# Mutating a nanobody against a peptidase C51 domain

The surface this nanobody came to cover was mostly helical, with leucines lying among polar and charged side chains, bordered by loops and a short stretch of strand. It belonged to a peptidase C51 domain-containing protein from Neisseriaceae.

Target sequence: MKLKKIIVSLAVLLTLPTCSTARTQTEPAVTRSNQSIRQSNSATTYQDYDLLSVILRAEQSSSGKVRDVLATTRQMSLTERAIVKGGCWDYLDAAWTRAGVPRNARVTTFKGNIKGEFVNPNELRAGDWIYHVNYSYNNIEHSGMFIGWVDKSKRLGVTLSYAGSNRKEPARYKVYDLSGVYNIMRAS

Starting nanobody: DVQLVESGGGLVNPGGSLRLSCAASGRTSSLKLMGWFRQAPGKEREFVVAIFNGLGAFDAVSLEGRFTISRDNAKNTVYLQINSLRPEDTAVYYCASPRGSDLNGLIRPSAWDYWGQGTLVTVSS

The predicted pose of the binder on its target:
């Protein structure tokens, strides 16, 4: 007699962080959904067109599940203007699952440290689910989905960012200083 | 200083096809994005599809690939090919372009500055 036991180490560290908590604090709610910020303005206008070109090039140059997550998140953010309960992790989890990349199909391709173990920019690929230092707000953690570079030499990249369902706004494409990317999951 | 003129609307049978045209004139060199909206009777204007100059297109989820946008740079003209027409596609179709826009709100008509007068597509029921 003797069937040996199985030790189940349940390491359910549900520290699945939302995006940046500062994100939800530094981005005031979009209460002006009724007003057209869209004609602001010459600098913002050109940057918006640059973002769209980066988004479309990333999707067109990708294939398989990577293209699927890029297309799904674009559709959810720009077309559906989806609000997903929770934070940015919940948003990307919903989007990746919808695109056919459930949690067990996600591959960590780089795992460093917010205190200085950062990825080489050449390792970032369109569609990467990243965690990075938010240099514009007290160097706290921020997460989103990397799309592509606006200016790779300055490490300025387009990232899809979701501020959380309490903000009542969809995810947005924004430019970040991506010098401090320390974690990458990929939909390969 | 930009004018958009649609053409090609008409009456078609279900399952048929139409090709709409949108000719742009004036200061067209600044037009990076052109797109189509439609307005069915009693409904709000809704986004259909857009094309970014020199890149590609994106469309509304519900269109099931039946709508294809293309462009002729030499003529400053954008085309909308509508296939497998259904009665619910009956609408006035508008060509539009933003002067500058918030990318994160492009499905809303308020994000678009230049509009054509519209061309009516009627699909018999």
């Amino acid at each position: 007699m003797k069937l040996k036991k199985i030790i189940v180490s349940l390491a359910v560290l549900l520290t699945l962080p939302t995006c940046s908590t500062a994100r939800t604090q530094t981005e005031p709610a979009v209460t002006r959904s009724n007003q057209s910020i869209r004609q602001s303005n010459s600098a913002t206008t050109y940057q918006d067109y640059d973002l769209l070109s980066v988004i479309l090039r990333a999707e067109q140059s990708s294939s398989g599940k990577v293209r699927d997550v890029l297309a799904t998140t674009r559709q959810m953010s720009l077309t559906e203007r989806a609000i997903v309960k929770g934070g940015c992790w919940d948003y990307l989890d919903a989007a990746w699952t919808r695109a056919g990349v459930p949690r067990n199909a996600r591959v960590t391709t780089f795992k460093g440290n917010i205190k200085g173990e950062f990825v080489n920019p050449n390792e970032l690929r369109a569609g990467d689910w990243i965690y990075h230092v938010n240099y514009s707000y007290n160097n706290i953690e921020h997460s989103g989905m990397f799309i592509g570079w606006v200016d790779k030499s300055k490490r300025l990249g387009v990232t899809l960012s979701y501020a959380g369902s309490n903000r009542k706004e969809p995810a947005r494409y924004k430019v970040y200083d991506l010098s401090g990317v320390y974690n990458i999951m990929r939909a390969s | 200083d930009v004018q958009l003129v649609e053409s090609g609307g008409g009456l078609v049978n279900p399952g048929g096809s139409l090709r709409l045209s949108c000719a742009a004139s004036g200061r067209t060199s600044s037009l990076k994005l052109m797109g189509w909206f439609r307005q069915a009777p009693g409904k709000e204007r809704e986004f259909v599809v857009a094309i970014f100059n020199g890149l590609g297109a994106f469309d509304a989820v519900s269109l099931e690939g039946r709508f294809t946008i293309s462009r002729d740079n030499a003529k400053n003209t954008v085309y909308l090919q509508i296939n497998s027409l259904r009665p619910e596609d009956t609408a006035v179709y508008y060509c539009a372009s933003p002067r500058g826009s918030d990318l994160n709100g492009l499905i809303r008509p308020s994000a678009w500055d230049y509009w054509g007068q519209g061309t009516l597509v009627t699909v018999s029921s």

All structures and binding outcomes here were computed, and none was measured. Residues are numbered sequentially along each chain, without an antibody numbering scheme. Each round mutated the best design so far, called the baseline.

## Round 1: N104->Y

N104, in the binder's CDR3, had no reliable contacts, because the starting nanobody could not be placed confidently on the target. Tyrosine greatly improved predicted binding and entered the baseline.

Y104 rested against the target's L78 and R172, with hydrogen bonds from its own backbone to R81 and to the backbone of Y173. The large ring probably gave the loop an anchor.

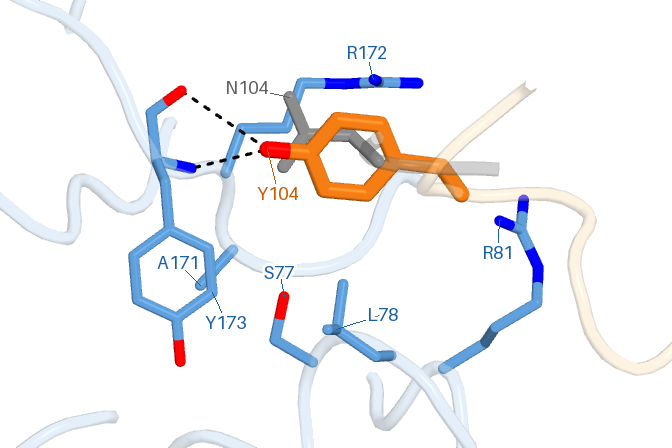
N104->Y near L78, R81, R172 and Y173, with the old side chain gray, the new one orange and target residues blue. The close-ups each come from a single predicted structure, whose polar contacts are dashed; the discussion ignores those that don't recur across predictions.

## Round 2: I107->L

The binder's I107, also in CDR3, lay against target residues T79 and R81. Leucine was predicted to be very harmful. It kept T79 but lost R81, suggesting that isoleucine's branching fitted this spot better.

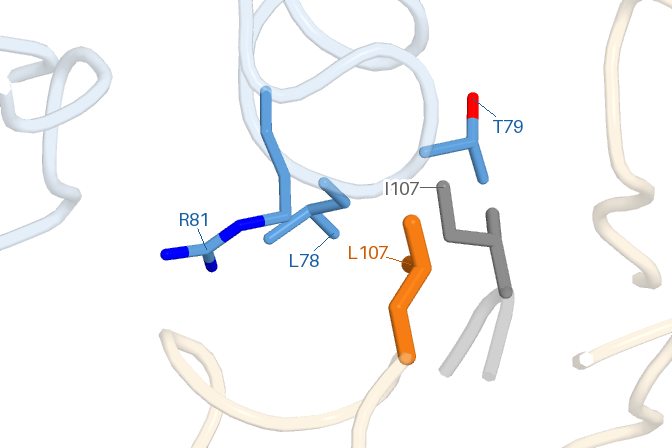
I107->L beside L78, T79 and R81.

## Round 3: F52->Y + Y104->D + G105->N

In CDR2, F52 touched the target's Y49, L52, S53 and L56. Y104 held its round 1 contacts, and G105 only grazed R81. Together the mutations improved predicted binding, and all were carried forward.

Y52 hydrogen-bonded to the target's D50, D104 formed a salt bridge with R172, and N105 found no lasting partner. The pose shifted away from Y49, bringing binder L33 onto L52 and binder L103 onto L51 and Y173. No single mutation could be credited.

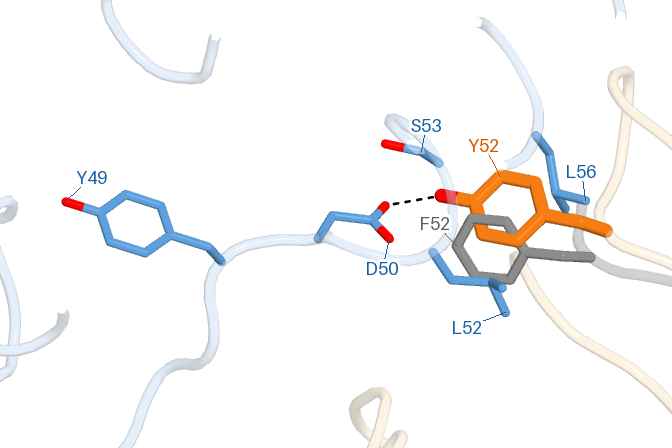
F52->Y among Y49, D50, L52, S53 and L56.

## Round 4: D104->E

The binder's D104 paired with R172 and made a backbone hydrogen bond to R81. Glutamate left predicted binding essentially unchanged. It preserved both interactions, so either acid's length seemed acceptable. The baseline kept aspartate.

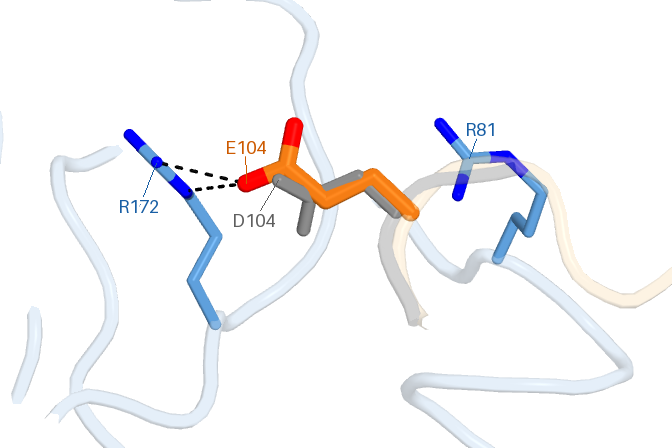
D104->E with R81 and R172.

## Round 5: Y52->D

The binder's Y52 hydrogen-bonded to D50 and leaned on L52, S53 and L56. Aspartate was predicted to be helpful and joined the baseline.

D52 still touched L56 and now formed a salt bridge with the target's R57. Nearby, binder L55 came off the helix, while its backbone and that of G54 hydrogen-bonded to Q60. Binder F58 also reached L56. Charge pairing and a resettled CDR2 apparently outweighed the lost ring.

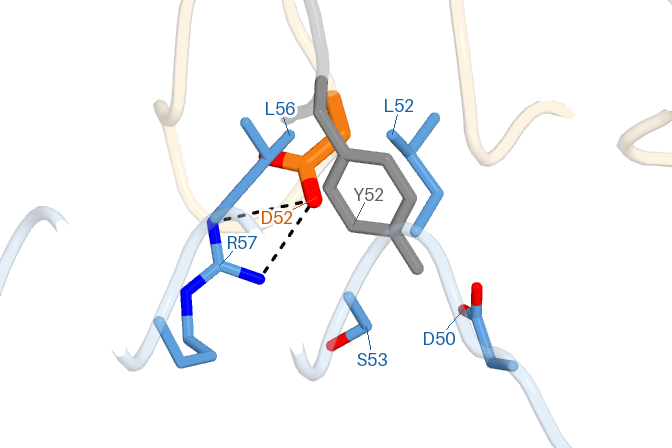
Y52->D with D50, L52, S53, L56 and R57.

## Round 6: F58->I

F58, in CDR2, covered the target's L52, L56 and R74. Isoleucine was predicted to be harmless but no real gain, so phenylalanine stayed. I58 lost R74 while holding both leucines, which suggested that they mattered more.

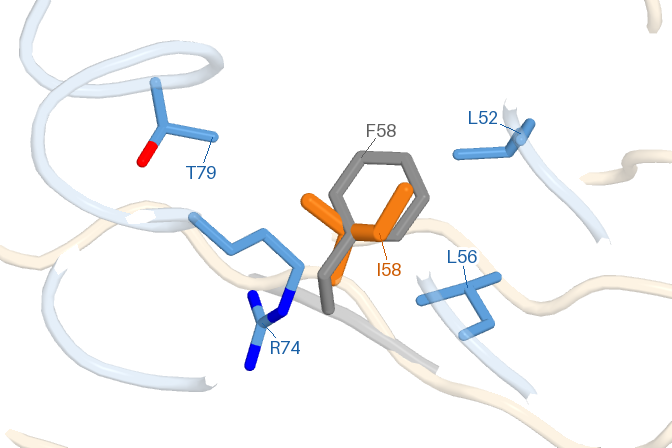
F58->I near L52, L56, R74 and T79.

## Round 7: K32->R

K32, in CDR1, formed a salt bridge with the target's D50. Predicted binding was sharply reduced with arginine.

R32 kept that bridge and added a hydrogen bond to S53, but binder D52 lost R57, G54 lost Q60 and L106 lost L52. The bulkier charged group may have nudged the other loops out of position.

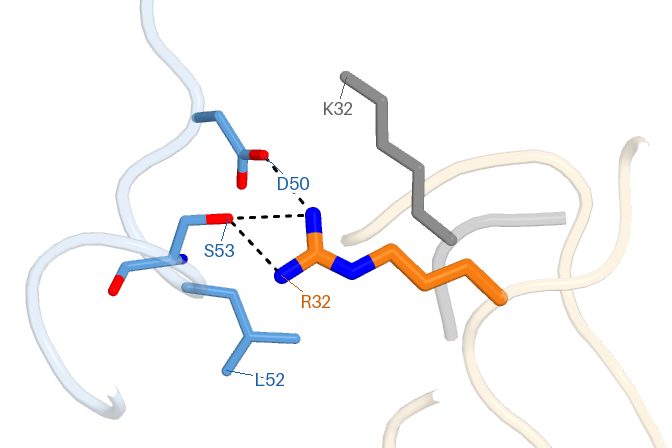
K32->R beside D50, L52 and S53.

## Round 8: G54->D

The binder's G54 reached Q60 through a backbone hydrogen bond. Aspartate was predicted to be very harmful, leaving no dependable pose. A side chain here may have crowded the helix or strained the CDR2 turn.

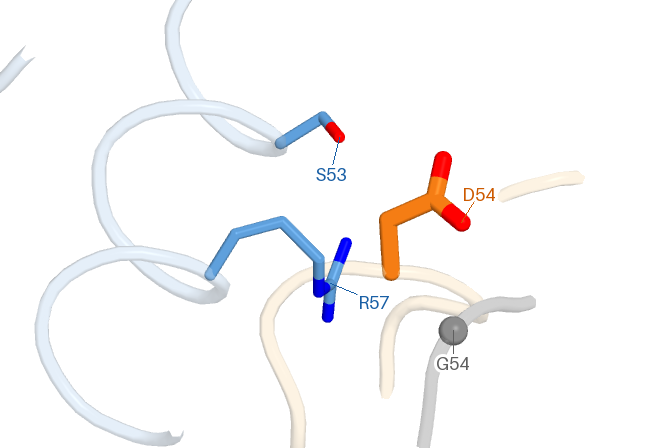
G54->D overlaid on the baseline pose, near S53 and R57.

## Round 9: K32->R + G54->D + L55->I

Binder K32 paired with D50, while the G54 and L55 backbones bonded to Q60. The combination greatly reduced predicted binding, and the model could not settle on a pose. The first two mutations had each been damaging alone, so isoleucine's role remained unknown.

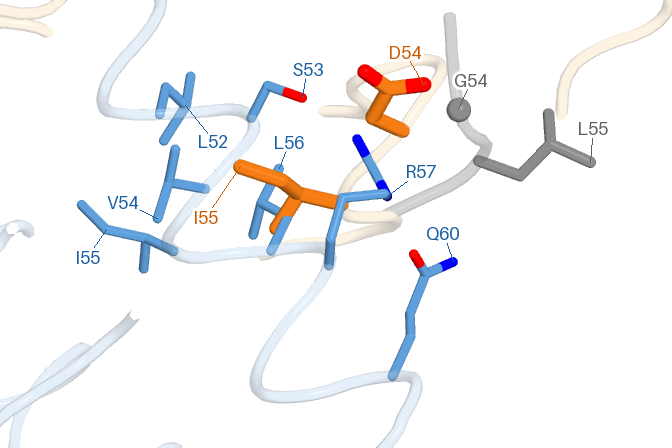
L55->I and G54->D overlaid on the baseline pose, along the target from L52 to R57 and at Q60.

## Round 10: G56->N

G56, in CDR2, only brushed the target's L56, R57 and Q60. Asparagine was predicted to do considerable harm, and the placement became uncertain. Such light contact did not explain the loss, though glycine's small size or flexibility might.

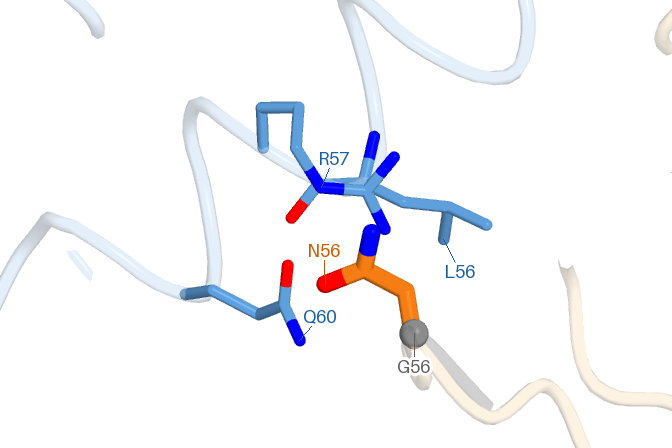
G56->N overlaid on the baseline pose, near L56, R57 and Q60.

## Round 11: S101->D + D104->N + I107->V

In CDR3, S101 skimmed the target's L52, D104 engaged R81 and R172, and I107 sat on T79 and R81. Predicted binding was much reduced.

The pose moved. V107 kept its partners, but N104 could not form the salt bridge, D101 lay near the acidic D48, and binder R108 approached the similarly charged R81. Poorer charge matching was a plausible cause, although no mutation was isolated.

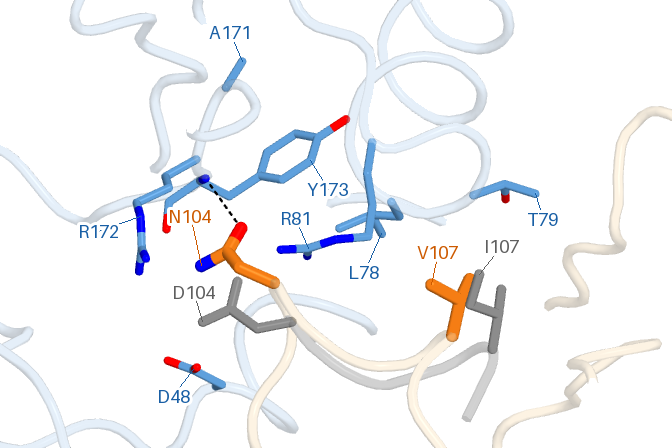
D104->N and I107->V with T79, R81, R172 and Y173.

## Round 12: G54->A

The binder's G54, with its backbone bond to Q60, was changed to alanine. This too was predicted to be very harmful, and no credible pose emerged. Since even a methyl group was not tolerated, space or backbone geometry seemed a likelier problem than charge.

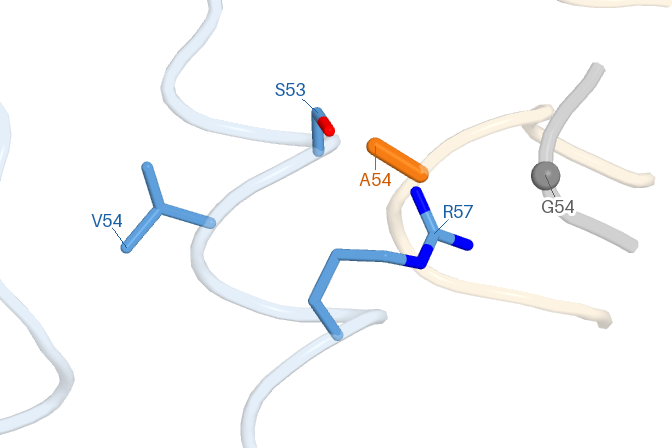
G54->A overlaid on the baseline pose, near S53, V54 and R57.

## Round 13: L33->M + F58->E + L103->M

Binder L33, F58 and L103 all touched the target's L52. F58 also met L56 and R74, and L103 met L51, I55 and Y173. The mutations strongly reduced predicted binding and left the pose unresolved. Putting a charge against leucines was a likely cost, but the methionines could also have contributed.

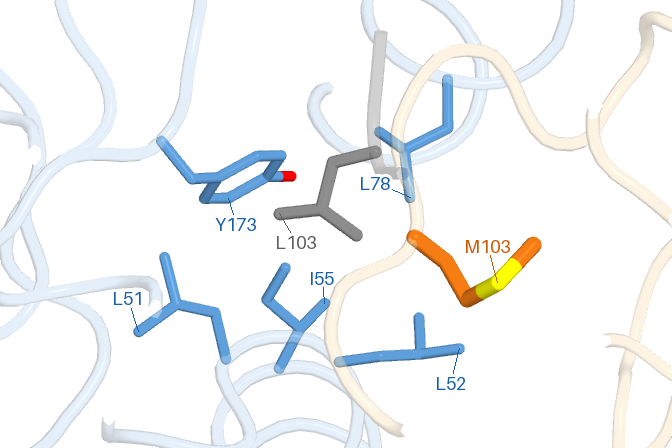
L103->M overlaid on the baseline pose, among L51, L52, I55, L78 and Y173.

## Round 14: L106->Y

L106, in CDR3, also nestled against the target's L52. Tyrosine was predicted to be highly harmful, with no reliable placement. Its larger, polar-tipped ring may not have fitted this crowded hydrophobic patch.

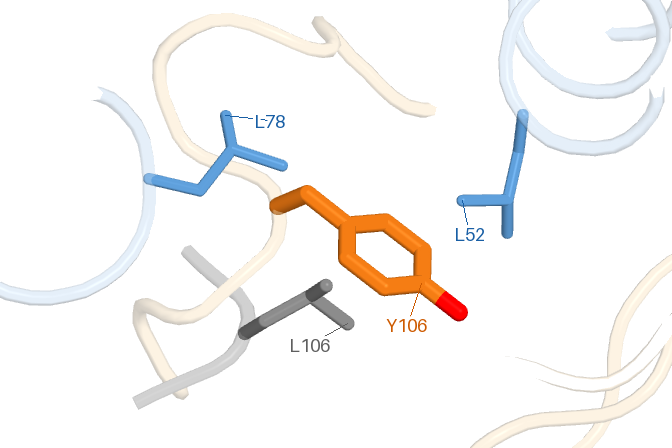
L106->Y near L52 and L78.

## Round 15: D52->Y + D104->G + I107->L

Binder D52 and D104 paired with R57 and R172 respectively, and I107 touched T79 and R81. Predicted binding was markedly reduced.

Y52 returned to D50, G104 retained only the backbone bond to R81, and L107 this time kept both partners. Losing the arginine salt bridges and the G54 bond to Q60 probably hurt, though the blame could not be divided.

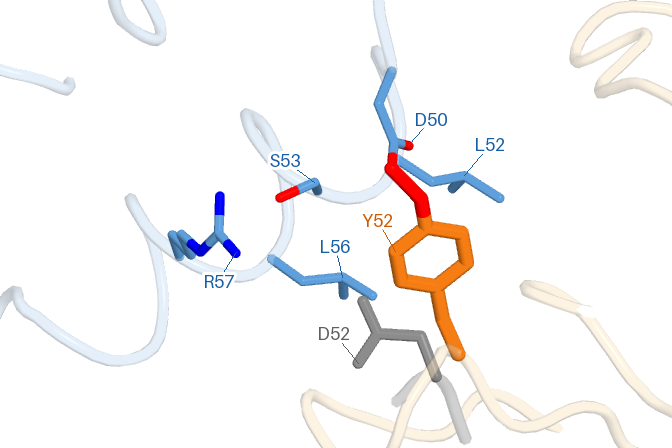
D52->Y with D50, L52, S53, L56 and R57.

## Round 16: F58->M

The binder's F58 spanned L52, L56 and R74. Methionine was predicted to be harmful, though less severely than the other losing mutations. M58 left those residues for L78. Set beside isoleucine's result, this suggested that being hydrophobic was not enough unless the side chain stayed on L52 and L56.

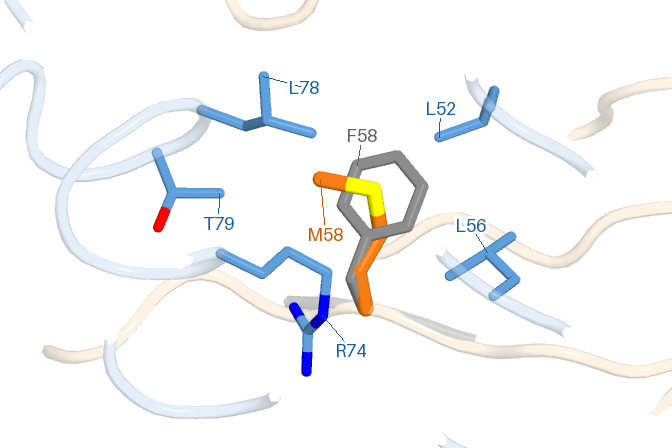
F58->M among L52, L56, R74, L78 and T79.

## Round 17: D52->Q + F58->W + I107->V

Binder D52 contacted L56 and R57, F58 covered L52, L56 and R74, and I107 met T79 and R81. This set greatly reduced predicted binding and gave no trustworthy pose. The missing charge, the larger ring or the shorter valine could each have been responsible.

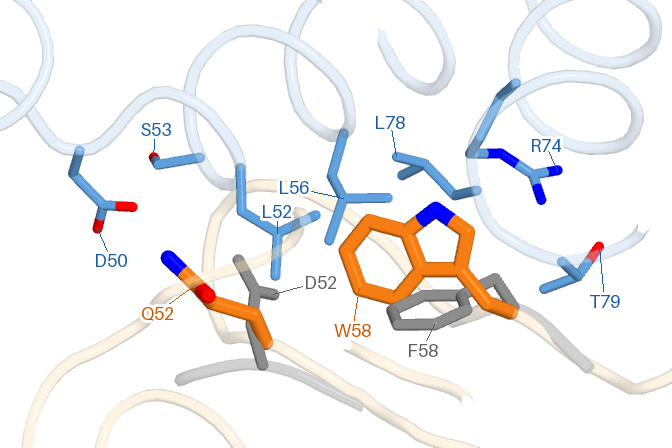
F58->W and D52->Q overlaid on the baseline pose, near D50, L52, L56 and R74.

## Round 18: L55->F + G56->D + S101->T

The binder's L55 backbone bonded to Q60, G56 lightly touched the same helix, and S101 grazed L52. The trio was predicted to be very harmful, and the pose was again uncertain. Replacing G56 was a suspect, given round 10, but was not isolated here.

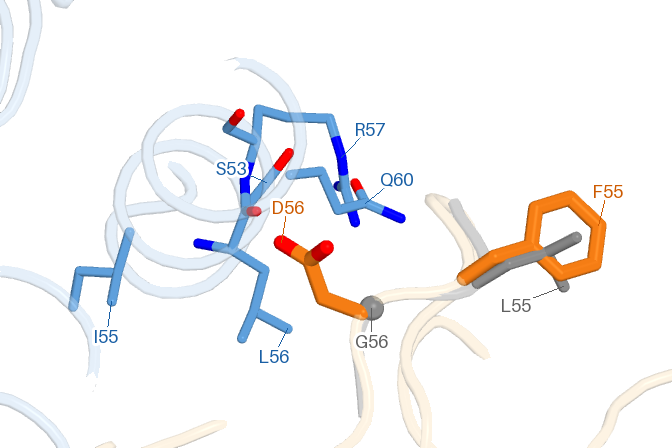
L55->F and G56->D overlaid on the baseline pose, near S53, L56, R57 and Q60.

## What the target wants

The best design came from round 5 and differed from the start by F52->D + N104->D + G105->N. Its predicted binding was far better, and its modelled interface was confident.

Final nanobody: DVQLVESGGGLVNPGGSLRLSCAASGRTSSLKLMGWFRQAPGKEREFVVAIDNGLGAFDAVSLEGRFTISRDNAKNTVYLQINSLRPEDTAVYYCASPRGSDLDNLIRPSAWDYWGQGTLVTVSS

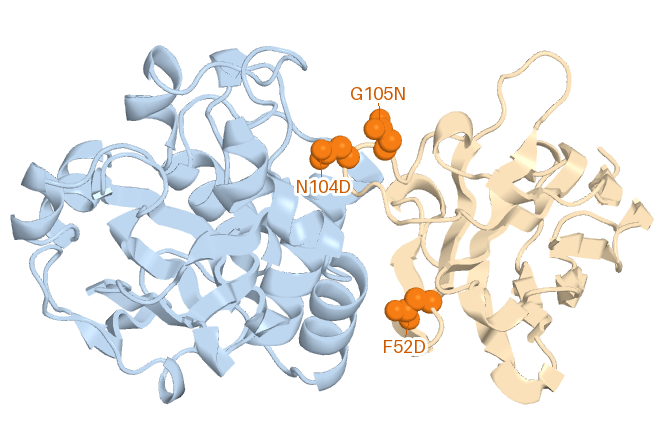
The whole final complex, with the target pale blue, the binder pale orange and side chains that differ from the start as orange spheres.

The predictions favored a hydrophobic center around the target's L52, formed by binder L33, L103, L106 and either phenylalanine or isoleucine at 58. Around it they favored matched charges: binder K32 facing D50, D52 facing R57, and aspartate or glutamate at 104 facing R172. Glycines at binder positions 54 and 56 appeared to let the CDR2 backbone approach Q60. I107 suited the target's T79 and R81, while framework residues F47 and V61, never varied, added contacts at T79 and at Q75 and E80 respectively.

The predictions argued against side chains at binder positions 54 and 56, arginine at 32, methionine at 58, tyrosine at 106 and leucine at 107. Designs that neutralized the baseline's acid at 52 or 104 also fared poorly, though always alongside other mutations.